The starting design is an antibody Fv directed at an inhibitor I9 domain-containing protein from Pleurotus. Residues are numbered sequentially along each chain, not by an antibody scheme.

Target: MHVGHFIILFKPHVSLPEVKEYAKQILHQGGEITHEFDFIKGFAAALTDQSLQTLQSLRDNDIVDSIEPDQRVTTQG

Starting design: VH: EVQLVESGGGLVQPGGSLRLSCAASGFTFSNSYIHWVRQAPGKGLEWVARIAIQSGLTRYADSVKGRFTISADTSKNTAYLQMNSLRAEDTAVYYCSRSQYIKPNGLDVWGQGTLVTVSS VL: DIQMTQSPSSLSASVGDRVTITCRASQDIIEFLAWYQQKPGKAPKLLIYSADNLQSGVPSRFSGSRSGTDFTLTISSLQPEDFATYYCQQYYLAKLTFGQGTKVEIK

Predicted starting complex, target first:
Amino acid sequence: MHVGHFIILFKPHVSLPEVKEYAKQILHQGGEITHEFDFIKGFAAALTDQSLQTLQSLRDNDIVDSIEPDQRVTTQG
Amino acid sequence: EVQLVESGGGLVQPGGSLRLSCAASGFTFSNSYIHWVRQAPGKGLEWVARIAIQSGLTRYADSVKGRFTISADTSKNTAYLQMNSLRAEDTAVYYCSRSQYIKPNGLDVWGQGTLVTVSS
Amino acid sequence: DIQMTQSPSSLSASVGDRVTITCRASQDIIEFLAWYQQKPGKAPKLLIYSADNLQSGVPSRFSGSRSGTDFTLTISSLQPEDFATYYCQQYYLAKLTFGQGTKVEIK
Repeated sequence: MHVGHFIILFKPHVSLPEVKEYAKQILHQGGEITHEFDFIKGFAAALTDQSLQTLQSLRDNDIVDSIEPDQRVTTQG
Repeated sequence: EVQLVESGGGLVQPGGSLRLSCAASGFTFSNSYIHWVRQAPGKGLEWVARIAIQSGLTRYADSVKGRFTISADTSKNTAYLQMNSLRAEDTAVYYCSRSQYIKPNGLDVWGQGTLVTVSS
Repeated sequence: DIQMTQSPSSLSASVGDRVTITCRASQDIIEFLAWYQQKPGKAPKLLIYSADNLQSGVPSRFSGSRSGTDFTLTISSLQPEDFATYYCQQYYLAKLTFGQGTKVEIK
């Protein structure tokens, strides 16, 4: 079940290959990557309960810096 | 056994409206994305829209955003594409297709398509 | 948005030939690429998902590979039923995009 749209930023020490592996995990858990940022480590995503829990655990473990609602999302997605 | 069947195509004038249906059978509808993909005569495939059946989350190609609406009725195992403000460039065969939302593997089931012709 | 650039746009080949079709993504999509076959008047059919995984029921003469953002579909020994148009498609980002297609014709 998708729970909403979020902007996810990663800590600077996390490598770009690691960010991609986390993106892959999100996709396997039913999340969607809507946009990858050019100059900051992160992406915009639609998350499921499972993929949100994964990212919250990564935040608790100093991997993810922030998980914030994406206020730019329209009713058409 | 697993099937998607499109219906509702036809001839419509520019500016008109048409609703397509995609009836699903042989799989758990609620665990899927349903997509619409179109193909103009002699052209390639263009993804149009999708809906996550369980959550109702939708996504649209820029070419149709604001004019087309994808929806679903889980009690009928059917997805719909409401097409408004139709233009000649919307003329195409419209396919519905399925993907898994967990561990996605592309568009693994396709209907046979329904033709939409937008002409004066 | 991710652009998928397929080449060639068409090719002619004989039964038994080894055929390769390439597809390049405009950004890193990891392995989230699928290949489809479409015959005239028919719906597309999934051949390969996750860059190199063969869909159930697809003959083993079809294979896929990835090098960075470059993807290849290979038909090891072309059969009469393989004359078709082939499309690649990324599903890494939520907005799905297809390549423009490669038509494989009989020589």

The light chain lies along the target helix bearing K20, K24, L27 and H28 and reaches strand residues I33 and E36. The heavy chain covers the end of that helix, target E32 and the target's N-terminus. All structures and changes in binding described here come from computation, not experiment.

The first variant is heavy-chain S55A, at a CDR-H2 serine that hydrogen-bonds to target H2 and rests against it. Predicted binding is much weaker. Alanine still touches H2 but has no hydroxyl. The lost bond may matter in this setting, though it hardly explains so large a drop.

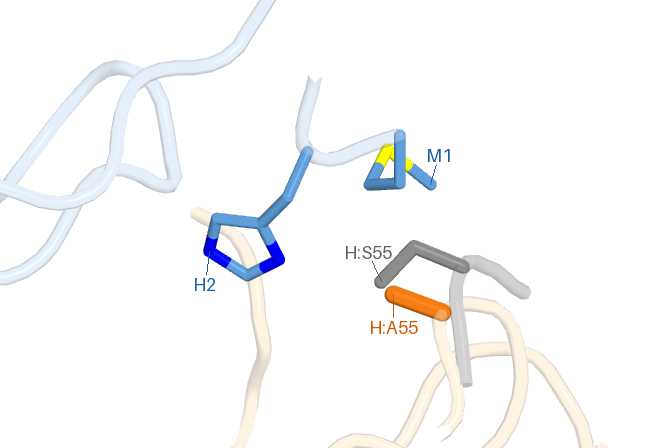
Heavy-chain S55A near target M1 and H2, with the old side chain gray, the new one orange and target residues blue. These views use one predicted model apiece and draw its polar contacts as dashes; only those that persist from model to model count as bonds in the text.

Heavy-chain Y33R replaces a CDR-H1 tyrosine that contacts target H2 and hydrogen-bonds to target E32. Predicted affinity increases, and this becomes the best design so far. Arginine forms a salt bridge with E32 and a hydrogen bond to the target's G30 backbone. Its long, positive side chain seems to suit both partners, outweighing the loss of the bond from heavy-chain S55 to H2.

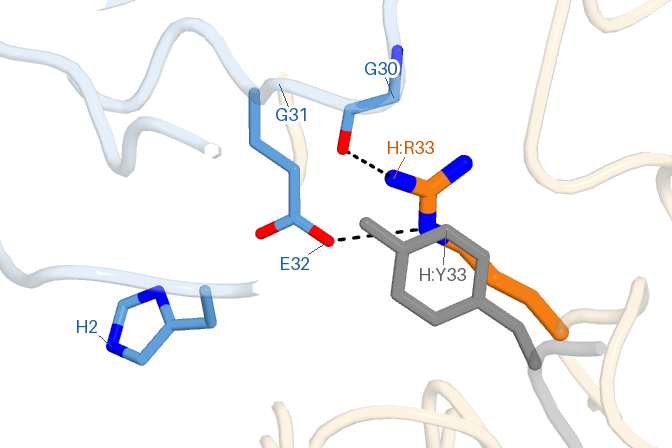
Heavy-chain Y33R with target H2, G30, G31 and E32.

In CDR-H2, heavy-chain R59S shortens an arginine lying against target T34. The substitution is predicted to stabilize the complex and is carried forward. Serine makes no lasting contact here, but heavy-chain R50 and L57 settle against target E32, and L57 also reaches target A46. Removing a bulky side chain may give these neighbors room.

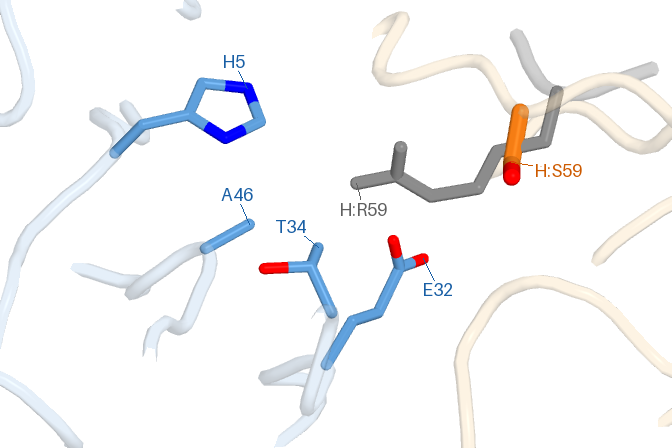
Heavy-chain R59S with target H5, E32, T34 and A46.

Next, heavy-chain R50E/G56L is combined with light-chain D28E. R50 has a salt bridge with target E32, G56 grazes the target's C-terminus, and D28 bonds to target K20 through its backbone. The variant is inferior by the score. Light-chain E28 keeps the K20 contacts and heavy-chain L56 only brushes target Q76, while heavy-chain E50 puts a negative charge beside E32. That repulsion is the likeliest cause, though it is not tested alone.

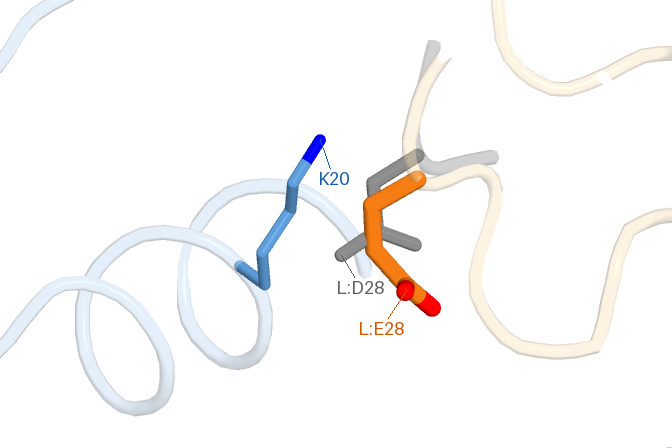
Light-chain D28E beside target K20.

Heavy-chain Q54V/T58K/I102G alters a glutamine that skims target M1, a threonine with no regular contact, and a CDR-H3 isoleucine resting on target Q29. Predicted affinity decreases sharply. V54 and K58 contact target M1 and Q76 respectively, but G102 scarcely meets the target, and heavy-chain K103 loses its backbone bond to target H28. Glycine may loosen the loop, although the three effects cannot be separated.

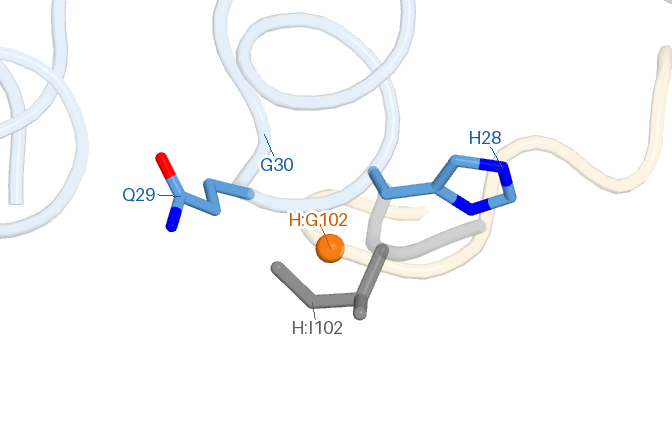
Heavy-chain I102G with target H28, Q29 and G30.

In heavy-chain S55A/Y101F/I102K, the outgoing residues touch target V3, G30 and Q29, respectively. The combination is predicted to be harmless but no improvement, so it is set aside. A55 contacts target H2, F101 stays on G30, and K102 lies against target H28 and Q29 while bonding to Q50. Those gains may offset heavy-chain K103 losing its hold on H28. The cost of S55A seems to depend on its surroundings.

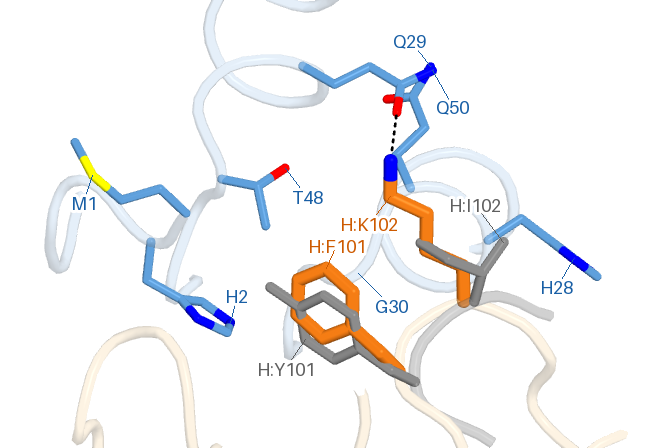
Heavy-chain I102K and Y101F with target residues including H28, Q29, G30 and Q50.

Heavy-chain R33F replaces the arginine that engages target E32 and the G30 backbone. It is predicted to destabilize the complex severely. Phenylalanine sits against target H2 and E32 but makes neither polar interaction, probably leaving the carboxylate short of a partner.

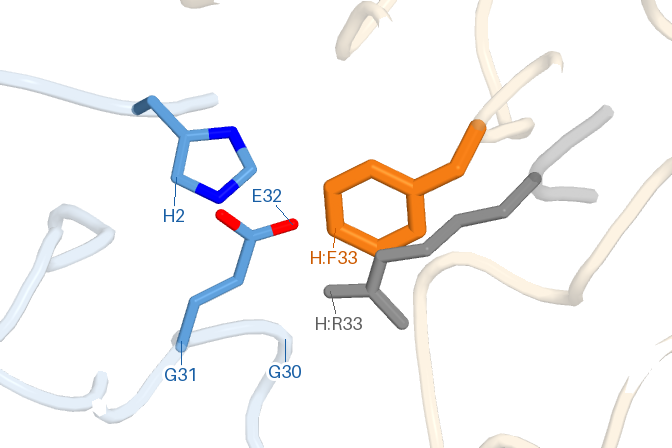
Heavy-chain R33F with target H2, G30, G31 and E32.

Heavy-chain R33Y exchanges that same salt-bridging arginine for the original tyrosine. Predicted binding is weaker, though the drop is smaller than with phenylalanine. The hydroxyl bonds to target E32, but the salt bridge and the G30 bond are gone. This position appears to favor a charged donor over a neutral one, and either over a bare ring.

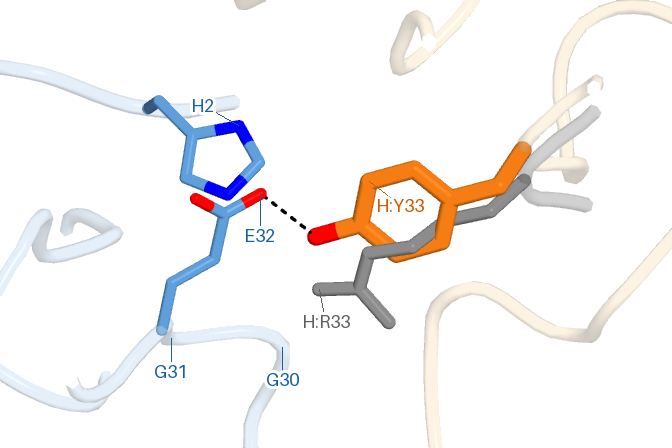
Heavy-chain R33Y with target H2, G30, G31 and E32.

Another variant joins heavy-chain S55L/L57H to light-chain I30Y. Beforehand, S55 touches target V3, L57 covers target V3, E32 and A46, and I30 lies on target K20 and K24. The set is predicted to be very harmful. Heavy-chain L55 adds a contact with target T48, and H57 bonds to target H5 and E32. Light-chain Y30 bonds to target E36 but leaves K24, and light-chain D28 loses K20. The new bonds may not repay a poorer fit along the helix, but no single substitution can be blamed.

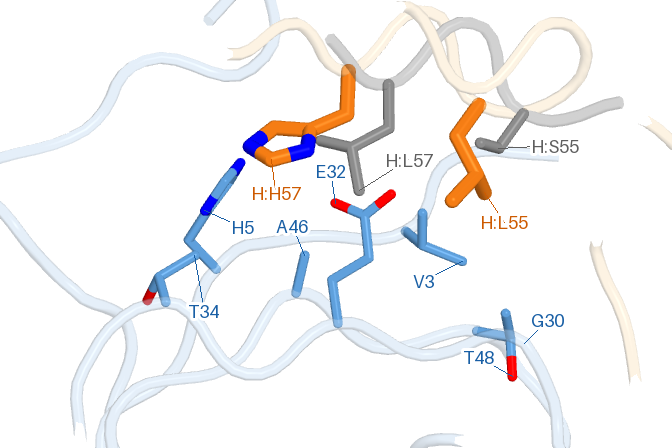
Heavy-chain L57H and S55L with target residues including V3, H5, E32, A46 and T48.

Heavy-chain R50H/G56D/Y101L changes the arginine paired with target E32, the glycine near the target's C-terminus, and the tyrosine on target G30. This variant is superior by the score and becomes the best design so far. H50 hydrogen-bonds to E32, D56 just brushes target Q76, L101 keeps the G30 contact, and light-chain A94 now touches E32. With heavy-chain R33 supplying a positive charge, histidine may be partner enough for E32, but the credit belongs to the three together.

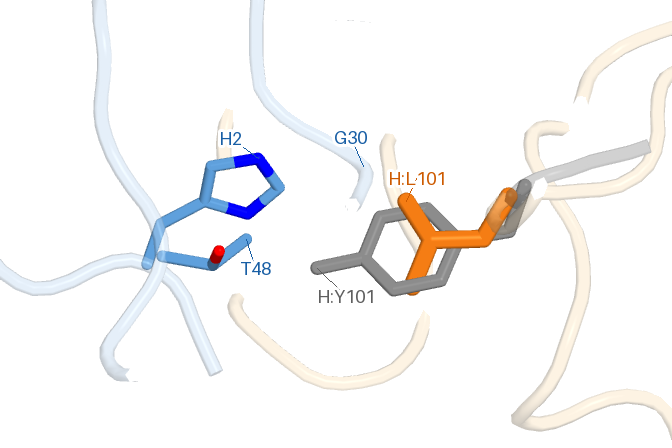
Heavy-chain Y101L with target H2, G30 and T48.

Heavy-chain Q54I acts on a glutamine now resting against target M1. Predicted affinity is essentially unchanged, and the glutamine stays. Isoleucine makes the same contact, suggesting that the amide contributes little.

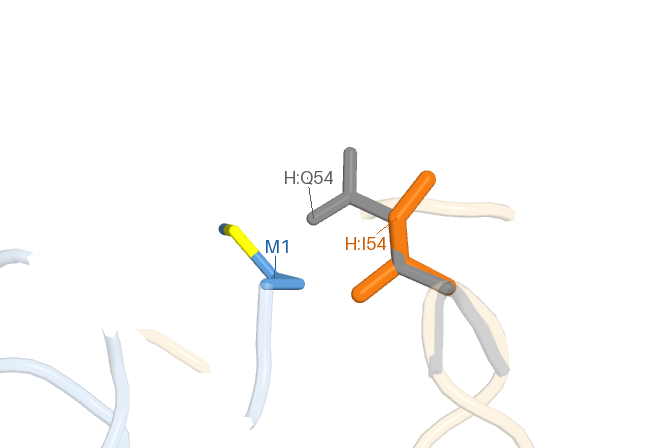
Heavy-chain Q54I beside target M1.

In CDR-L3, light-chain L93I swaps a leucine that touches target I33. The two designs are about level by the score, so leucine is retained. Isoleucine meets I33 too, and either hydrophobic shape seems to serve.

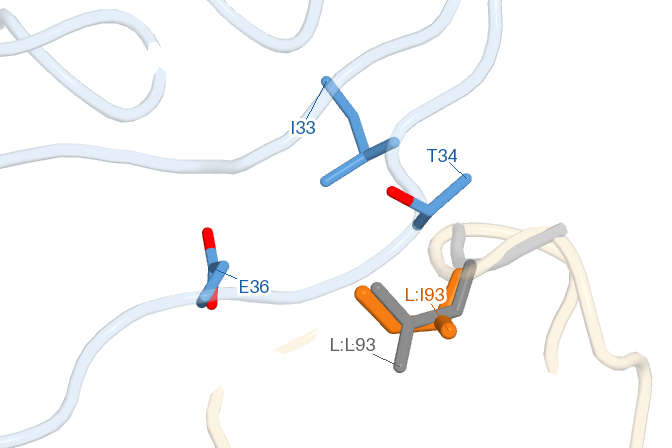
Light-chain L93I with target I33, T34 and E36.

Light-chain A94V enlarges an alanine that contacts target E32 and makes a backbone-to-backbone bond with target I33. Predicted binding is about the same, and the substitution is not kept. Valine preserves both interactions and adds target T34, but heavy-chain L57 leaves target A46 and heavy-chain S59 loses a bond it had formed with E32. Gains and losses may cancel.

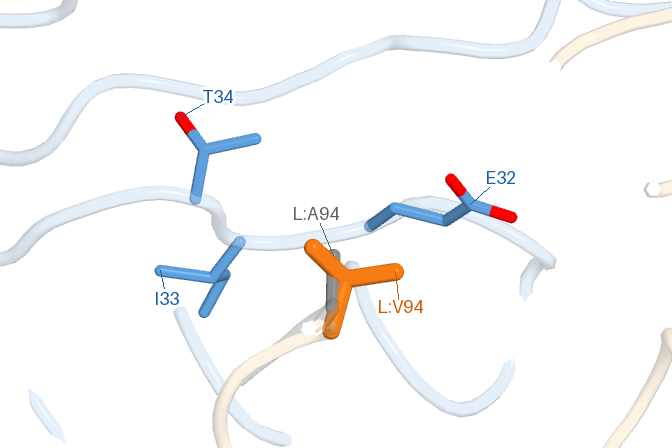
Light-chain A94V with target E32, I33 and T34.

Heavy-chain D56E lengthens an aspartate that hardly reaches target Q76. The change is predicted to be neutral and is not adopted. Glutamate finds no lasting contact, as might be expected at the interface's rim.

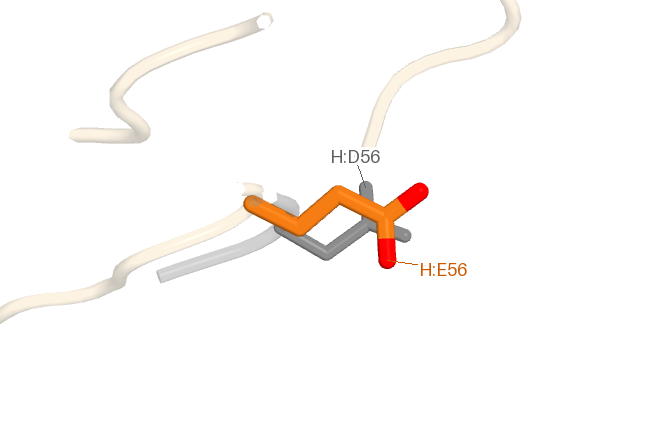
Heavy-chain D56E, with no target residue near enough to draw.

Heavy-chain A52G/T58V comes with light-chain D28T. A52 and T58 lightly touch target H2 and Q76, respectively, while D28 lies against target K20 and bonds to it through its backbone. Predicted affinity decreases, and the variant is dropped. Both heavy-chain positions lose contact, and light-chain T28 still touches K20 but lacks the bond. Losing that bond and a negative charge near the lysine could be responsible, as could the heavy-chain changes.

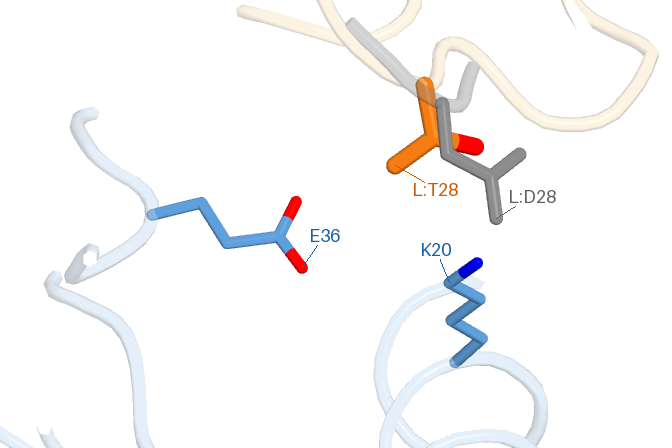
Light-chain D28T with target K20 and E36.

The best design overall carries heavy-chain Y33R/R50H/G56D/R59S/Y101L and the original light chain. It is far superior to the start by the score, and its interface is modelled with confidence.

Final design: VH: EVQLVESGGGLVQPGGSLRLSCAASGFTFSNSRIHWVRQAPGKGLEWVAHIAIQSDLTSYADSVKGRFTISADTSKNTAYLQMNSLRAEDTAVYYCSRSQLIKPNGLDVWGQGTLVTVSS VL: DIQMTQSPSSLSASVGDRVTITCRASQDIIEFLAWYQQKPGKAPKLLIYSADNLQSGVPSRFSGSRSGTDFTLTISSLQPEDFATYYCQQYYLAKLTFGQGTKVEIK

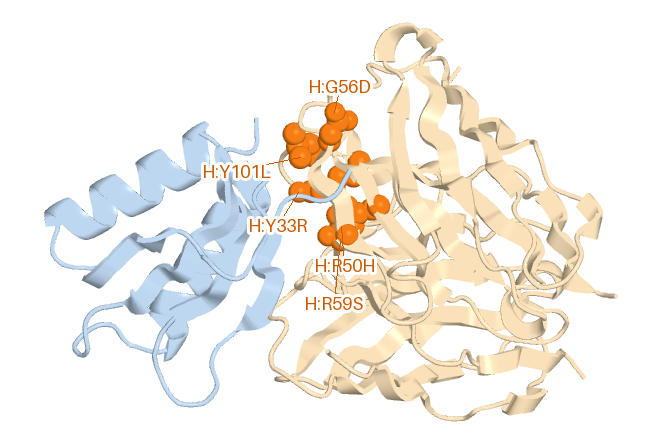
The final complex, with the target pale blue, the binder pale orange and side chains that differ from the start as orange spheres.

The predictions favor surrounding target E32 with hydrogen-bond donors. The best-supported choice is arginine at heavy-chain 33, which forms a salt bridge with E32 and bonds to the target backbone at G30 and G31. Histidine at heavy-chain 50 and a small serine at 59 complete the group. Nearby, heavy-chain S55 bonds to target H2, L57 offers a hydrophobic surface to H2 and A46, and L101 and I102 cover G30 and Q29.

On the light chain, the favored design keeps I30, F32 and Y92 against the target helix, acidic D28 and E31 by target K20 and K24, and the A94 backbone paired with target I33. Heavy-chain 54 and 56 and light-chain 93 and 94 tolerate the replacements tested singly, without predicted gain. The predictions argue against an aromatic ring at heavy-chain 33, especially a nonpolar one. Less certainly, since these came in combinations, they also disfavor an acid facing target E32, glycine at heavy-chain 102, and changes that break the backbone bond from light-chain 28 to target K20.